User: The target is a GntR family transcriptional regulator from Halalkalibacterium halodurans: MTDTFHSSEPIYLQLAERVKRQIVRGELRLGEKLPSVRDMGIEANVNPNTVQRTYRELEGLKIVESKRGQGTFVTEDEQVLQAIREQMKETEISHFVQGMREMGYSDNEIQAGLESYLTEKGASEQ

The starting antibody Fv is: VH: EVQLQQSGAELVRAGSSVKMSCKASGYTFTVAFMNWVKQRPGQGLEWIGYIFPGISLTKYNEKFKGKTTLTVDKSSSTAYMQLRSLTSEDSAVYFCARSSFNILGQAMDYWGQGTTLTVSS VL: DISMTQGTSSLSARLGDRVTISCRASQDIREYVNWYQQKPDGTVSLLIYYADNLHSGVPSRFSGSGSGTDYSLTISTLEQEDIATYFCQQSRSTHYTFGGGTKLEIK

A model of the two together, with the target as the first chain:
């Protein structure tokens, strides 16, 4: 973790969100062991108590599970990960569409613009 | 404001099927679970199952597998529960209730008003 | 399946009393317990989630506590509108289960 933390939000919540995104995009796989509290604290430059709070937050959300004497692991429930991926996708789409509507674009204009961007930018980057 | 509006009371014959609805508003329907809960008269609450509308992911209490089918219509933000092969044991109030990954403990934070089902012989 | 036991099915108390409703799980549920209120008209609402978090709009006289297998809901100062049946529910397992309920009456 090389990114800095914002002062307006508790560090353990920010770290929890970063770990959640790592899980959703496949950097941490189903059933994979998370870094130890110590190792994560070193990597993210936060104290161990902050990491413990982070892992408890993720466990409360059912994204990870703690196994006594073995550490903390990404959930083995593929359905949970599928649902989280869908939730995050819909959240990003909703945020994007809301922003475009607030600028006065119609739904047809939004759809056309996105389709053009994906087609044109994808082709130029090949 | 989150609201869950359930369909009206049903009186049906034993052996038949019934389909009841739960219309959601005030939130993005596809990103939260819709749970169904049974309450027989004078008794407690029993979880039936849930559906995650975004990908139609379902989970059922084993007791209700074979009895129930959970579906959604995303375009109308409506969840459905079908009960088949009805018996007097199916006479109850049925609730829909929302839960999500955004709430610790996956609590059912908003509930519908309930649909009363009466099964006659 | 994880069973949830509310040892008291009915409870009477006076206005202003401190009331505690208990819930016991058949195994360690690691604070994955939620509490619901069902009013006499049948309306169900969430009070407490994840053992001790107060749901938005719930009066501060409600609180939750506990760990392991033993959990409780407390009403610090009983009010008339608190006449209801109270249910605990575990979410440690995806097969959610509820306690049998505690009906609270004012004497």
């Amino acid at each position: 973790m090389t990114d800095t933390f914002h002062s307006s939000e508790p560090i353990y919540l920010q770290l929890a969100e970063r770990v959640k995104r790592q899980i959703v995009r496949g950097e941490l796989r189903l059933g994979e062991k998370l870094p130890s509290v110590r190792d994560m604290g070193i990597e993210a430059n936060v104290n161990p108590n902050t990491v413990q709070r982070t892992y408890r937050e993720l466990e409360g959300l059912k994204i990870v599970e703690s196994k006594r004497g073995q550490g903390t692991f990404v959930t083995e429930d593929e359905q949970v990960l599928q649902a989280i991926r869908e939730q995050m996708k819909e959240t990003e789409i909703s945020h994007f569409v809301q922003g475009m509507r607030e600028m006065g674009y119609s739904d047809n204009e939004i759809q056309a613009g996105l389709e053009s961007y994906l087609t044109e930018k994808g082709a130029s980057e090949q | 404001e989150v609201q869950l509006q359930q369909s009206g009371a049903e009186l049906v014959r034993a052996g038949s099927s019934v389909k009841m609805s739960c219309k959601a508003s005030g939130y993005t329907f596809t990103v939260a679970f819709m749970n169904w809960v049974k309450q027989r008269p004078g008794q407690g609450l029993e979880w039936i199952g849930y559906i995650f509308p975004g990908i139609s992911l379902t989970k059922y209490n084993e007791k209700f597998k074979g009895k129930t089918t959970l579906t959604v219509d995303k375009s109308s933000s409506t969840a459905y529960m079908q009960l088949r092969s009805l018996t007097s044991e199916d006479s109850a109030v049925y609730f829909c209730a929302r839960s999500s990954f955004n709430i610790l403990g996956q609590a059912m934070d908003y509930w519908g008003q309930g649909t009363t089902l009466t099964v006659s012989s | 399946d994880i069973s949830m036991t509310q040892g008291t099915s009915s409870l009477s108390a006076r206005l202003g009393d401190r009331v505690t409703i208990s819930c016991r799980a058949s195994q360690d549920i690691r604070e994955y317990v939620n509490w619901y209120q069902q009013k006499p008209d049948g309306t169900v609402s969430l009070l407490i989630y994840y053992a001790d978090n107060l749901h938005s709009g719930v009066p501060s006289r409600f609180s939750g506590s506990g760990s392991g297998t033993d959990y409780s809901l407390t009403i610090s100062t009983l009010e008339q509108e608190d006449i209801a049946t109270y249910f605990c529910q575990q979410s440690r397992s995806t097969h959610y289960t509820f306690g049998g309920g505690t009906k609270l009456e004012i004497k």

How does it sit?

Reply: The heavy chain's CDR loops cover the target helix spanning Gln79 to Glu90. CDR-H3 and the light chain meet a second patch, Arg56 to Lys62. Binder residues carry H: or L: for heavy or light, target residues have no prefix, and numbering is sequential along each chain. All structures and binding changes here are computed, not measured.

User: What does H:Asn102 to His, with L:Arg92 to Tyr, do to binding?

Reply: It weakens predicted binding. H:His102 keeps the hydrogen bond to Gln87, and L:Tyr92 keeps the backbone bond to Lys62, so the contacts don't explain the loss.

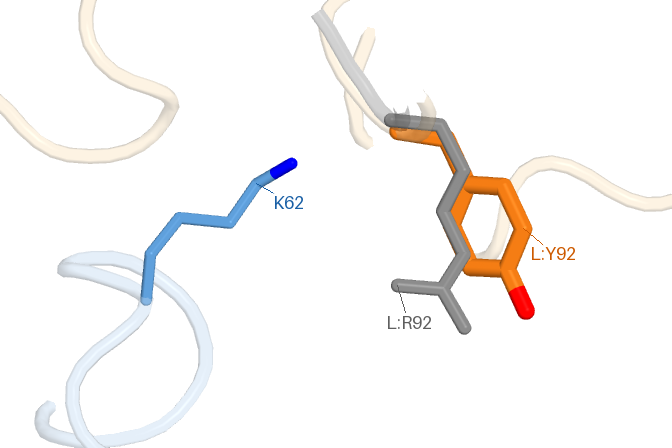
L:Arg92 to Tyr beside Lys62, with the old side chain gray, the new one orange and target residues blue. Dashes in these pictures mark polar contacts in a single prediction; the text follows the consensus of the predictions, so the two can differ.

User: Is the H:Leu104 to Glu candidate a better binder than the baseline?

Reply: No, it is predicted to be poorer. Leucine rests against Gly60 and Leu61, while the glutamate version can't be placed reliably. A negative charge probably suits this nonpolar spot badly.

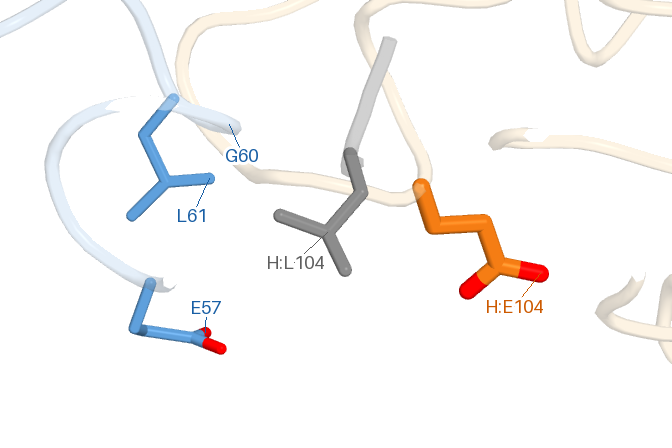
H:Leu104 to Glu, overlaid on the baseline pose, with Glu57, Gly60 and Leu61.

User: True or false: H:Lys59 to His strengthens binding.

Reply: False; modelled binding gets weaker. The lysine has no consistent target partner here, and the histidine version's placement is uncertain, leaving the cause unclear.

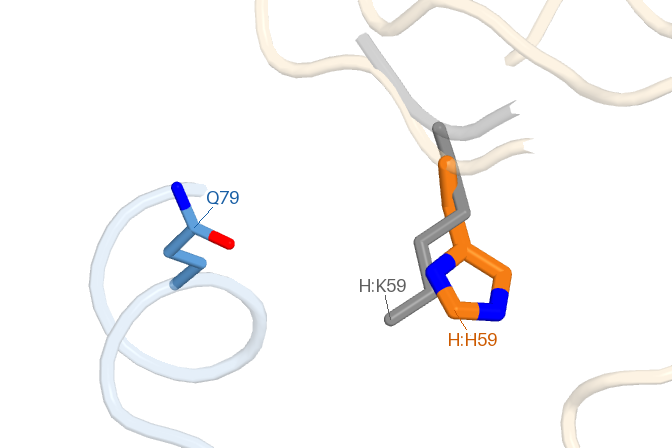
H:Lys59 to His, shown with Gln79.

User: What does L:Ser93 to Asp do?

Reply: Nothing notable; predicted binding holds steady. Either residue only grazes Lys62, so the new charge forms no salt bridge.

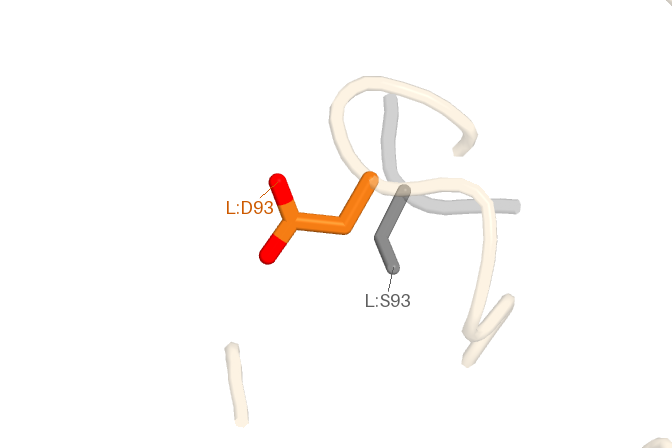
L:Ser93 to Asp, with no target residue close enough to draw.

User: Does H:Thr58 to Ser, with H:Gln106 to Tyr, make a better binder?

Reply: No, it is computed to be on par. Neither residue at H:58 engages the target consistently. H:Tyr106 keeps glutamine's contact with Lys62, adds one with Leu61 and hydrogen-bonds to the Leu61 backbone. Lost hydrogen bonds elsewhere, to Gln87 and Gly60, may offset this.

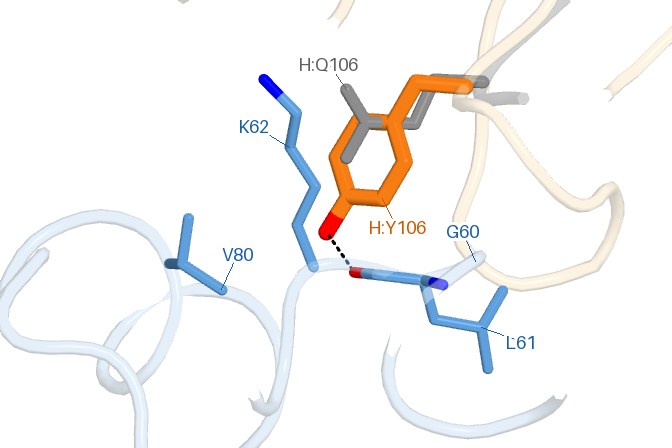
H:Gln106 to Tyr among Gly60, Leu61, Lys62 and Val80.

User: True or false: H:Leu104 to Phe, with L:Arg30 to Phe, strengthens binding.

Reply: False; predicted binding weakens. H:Phe104 trades Leu61 for Arg56 and Glu57 while keeping Gly60. L:Phe30 gives up arginine's salt bridge to Glu59 and finds no stable replacement. Either edit could be responsible.

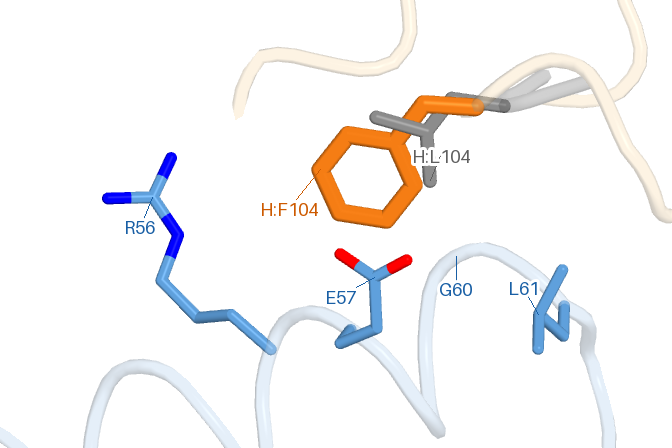
H:Leu104 to Phe with Arg56, Glu57, Gly60 and Leu61.

User: What does L:Arg30 to Asn do?

Reply: Modelled binding stays about level. Asparagine only brushes Glu59, so the salt bridge appears dispensable. That suggests the previous candidate suffered from one or both phenylalanines, more than from the missing charge.

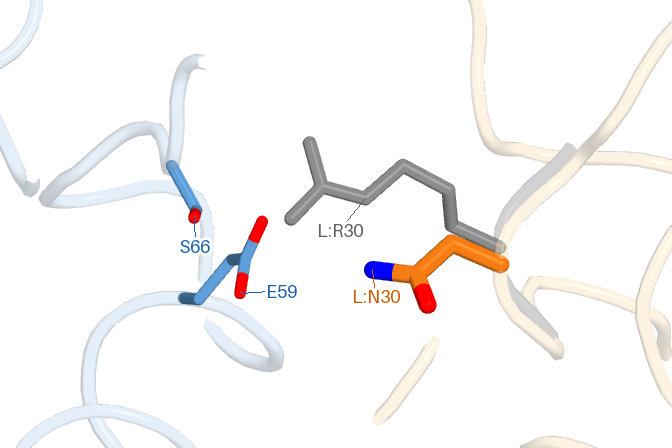
L:Arg30 to Asn with Glu59 and Ser66.

User: Is the H:Ile55 to Leu version a better binder?

Reply: Yes, it is predicted to be better, and it becomes the baseline. Isoleucine lies against Gln82 and Ala83, whereas leucine meets Gln82 and Glu86. Nearby, H:Leu57 gains Gln82 and the H:Thr58 backbone hydrogen-bonds to Gln79. Branching farther from the backbone may help CDR-H2 settle along the helix.

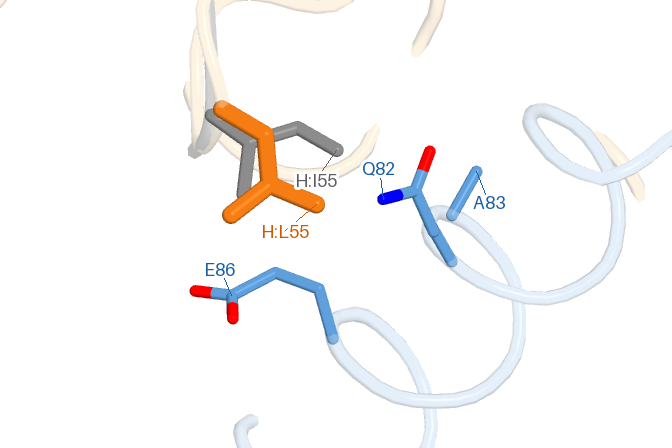
H:Ile55 to Leu with Gln82, Ala83 and Glu86.

User: True or false: H:Gln106 to Trp strengthens binding.

Reply: True, predicted binding improves, and the edit is kept. Glutamine touches only Lys62. Tryptophan also hydrogen-bonds to the Leu61 backbone and presses against Leu61 and Val80, joining the two patches. Tyrosine falls short of Val80, so that extra reach plausibly matters. The gain comes despite H:Asn102 losing its bond to Gln87.

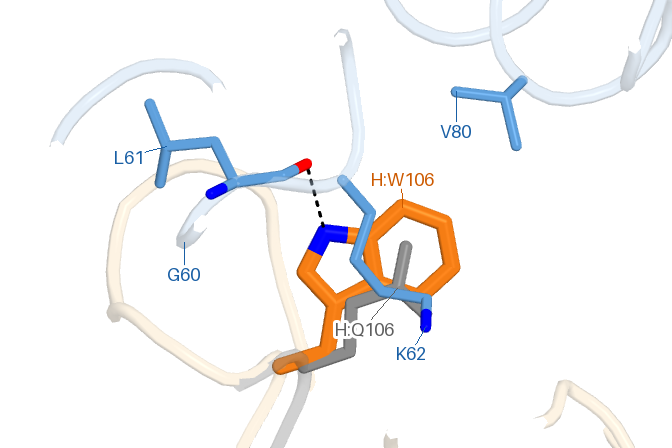
H:Gln106 to Trp among Gly60, Leu61, Lys62 and Val80.

User: What does H:Gly105 to Leu do?

Reply: It weakens computed binding. Glycine's backbone hydrogen bond to the Gly60 backbone gives way to simple packing. H:Phe101 also loses Val80 and Ala83, and H:Leu104 loses Gly60. The added side chain probably displaces a closely fitted loop.

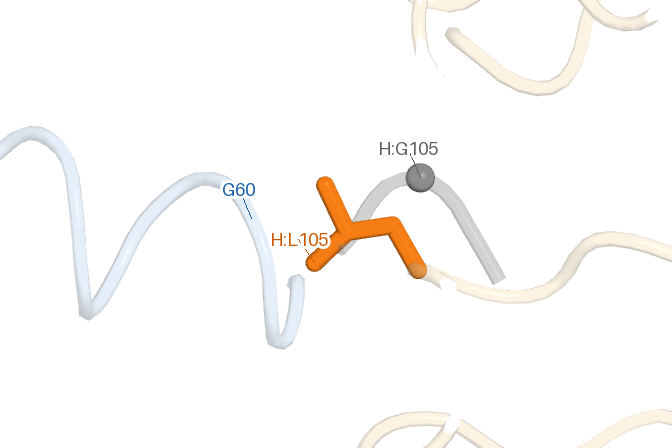
H:Gly105 to Leu beside Gly60.

User: Does H:Trp106 to Tyr, with L:Tyr96 to Trp, beat the baseline?

Reply: No, it is predicted to bind more poorly. H:Tyr106 keeps Leu61 and Lys62 but loses Val80 and the backbone hydrogen bond. At L:96, a faint touch on Lys62 fades. This fits a preference for tryptophan at H:106, though the pair can't be separated.

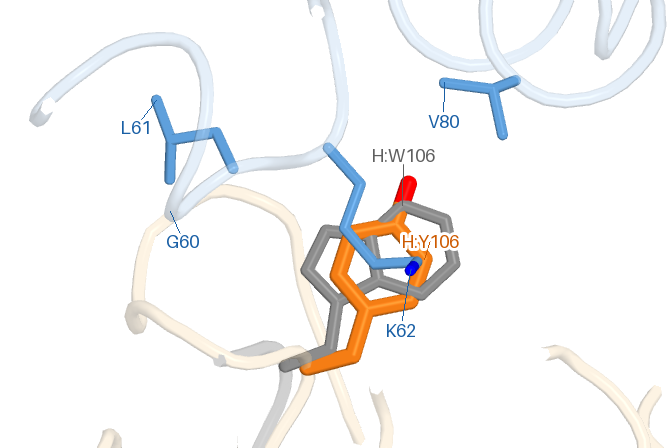
H:Trp106 to Tyr with Gly60, Leu61, Lys62 and Val80.

User: True or false: H:Phe101 to Pro, with L:Tyr32 to Phe, strengthens binding.

Reply: True, modelled binding improves, and both edits join the baseline. H:Pro101 releases Val80 but keeps Ala83, Ile84 and Gln87, and may stiffen the loop. L:Phe32 loses the hydrogen bond to the Glu59 backbone, yet still covers Glu59 and Lys62 and adds Gly60. H:Thr28 also gains a hydrogen bond to Glu90. Neither edit can be credited alone.

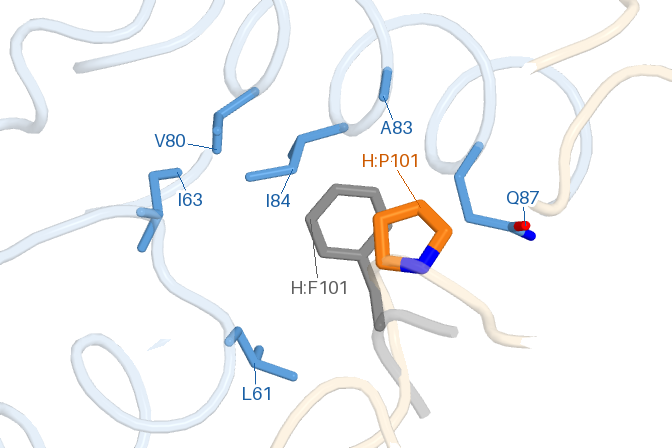
H:Phe101 to Pro with Leu61, Ile63, Val80, Ala83, Ile84 and Gln87.

User: What does H:Phe33 to Asp, with L:Arg92 to His, do?

Reply: It sharply weakens predicted binding. H:Asp33 swaps nonpolar contact with Ala83 for a hydrogen bond to Gln79. L:His92 loses the backbone bond to Lys62 and the salt bridge that arginine makes with Glu59 in this baseline. A bridge between H:Lys59 and Asp77 also disappears. Both patches suffer, so either edit may contribute.

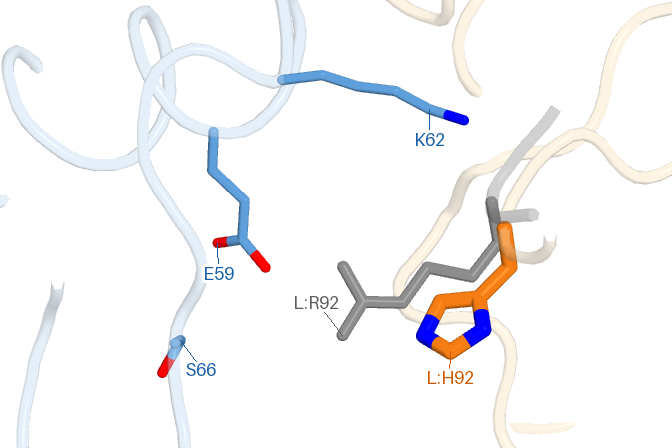
L:Arg92 to His with Glu59, Lys62 and Ser66.

User: Is the H:Leu57 to Ile candidate a better binder?

Reply: No, they are predicted to be on par. Both similarly sized side chains sit against Gln79, so the baseline stays.

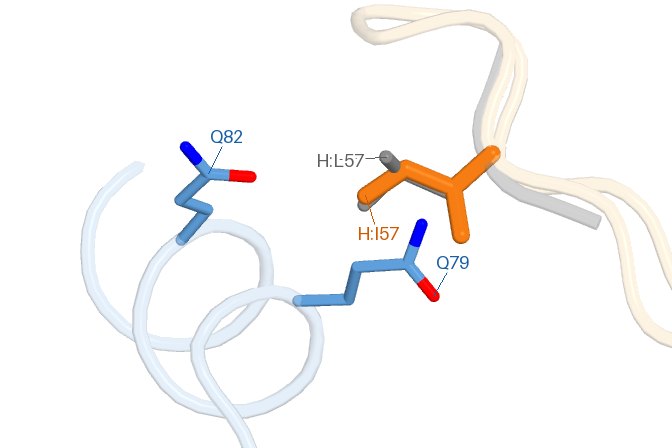
H:Leu57 to Ile with Gln79 and Gln82.

User: Which design comes out best, and what does this target want?

Reply: The best combines H:Ile55 to Leu, H:Gln106 to Trp, H:Phe101 to Pro and L:Tyr32 to Phe. Its interface is confidently modelled, and it is predicted to bind far better than the start.

Its sequence is: VH: EVQLQQSGAELVRAGSSVKMSCKASGYTFTVAFMNWVKQRPGQGLEWIGYIFPGLSLTKYNEKFKGKTTLTVDKSSSTAYMQLRSLTSEDSAVYFCARSSPNILGWAMDYWGQGTTLTVSS VL: DISMTQGTSSLSARLGDRVTISCRASQDIREFVNWYQQKPDGTVSLLIYYADNLHSGVPSRFSGSGSGTDYSLTISTLEQEDIATYFCQQSRSTHYTFGGGTKLEIK

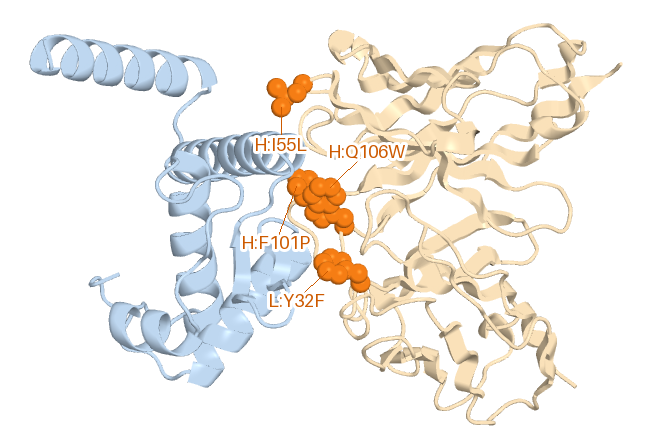
The final complex, with the target pale blue, the binder pale orange and changed side chains as orange spheres.

The predictions favor nonpolar side chains along the Gln79 to Glu90 helix: leucine at H:55, leucine or isoleucine at H:57, and the existing phenylalanines at H:33 and H:52 over Ala83. Around Gly60 to Lys62, they favor leucine at H:104, glycine at H:105 for close backbone contact, and tryptophan at H:106 to reach across to Val80. H:Pro101 and L:Phe32 are favored as a pair.

They also support keeping H:Lys59, which ends up paired with Asp77, and more tentatively L:Arg92, replaced only in paired edits. L:30 tolerates asparagine and L:93 aspartate. They argue against a negative charge at H:104, bulk at H:105, and replacing H:Phe33 and L:Arg92 together with aspartate and histidine.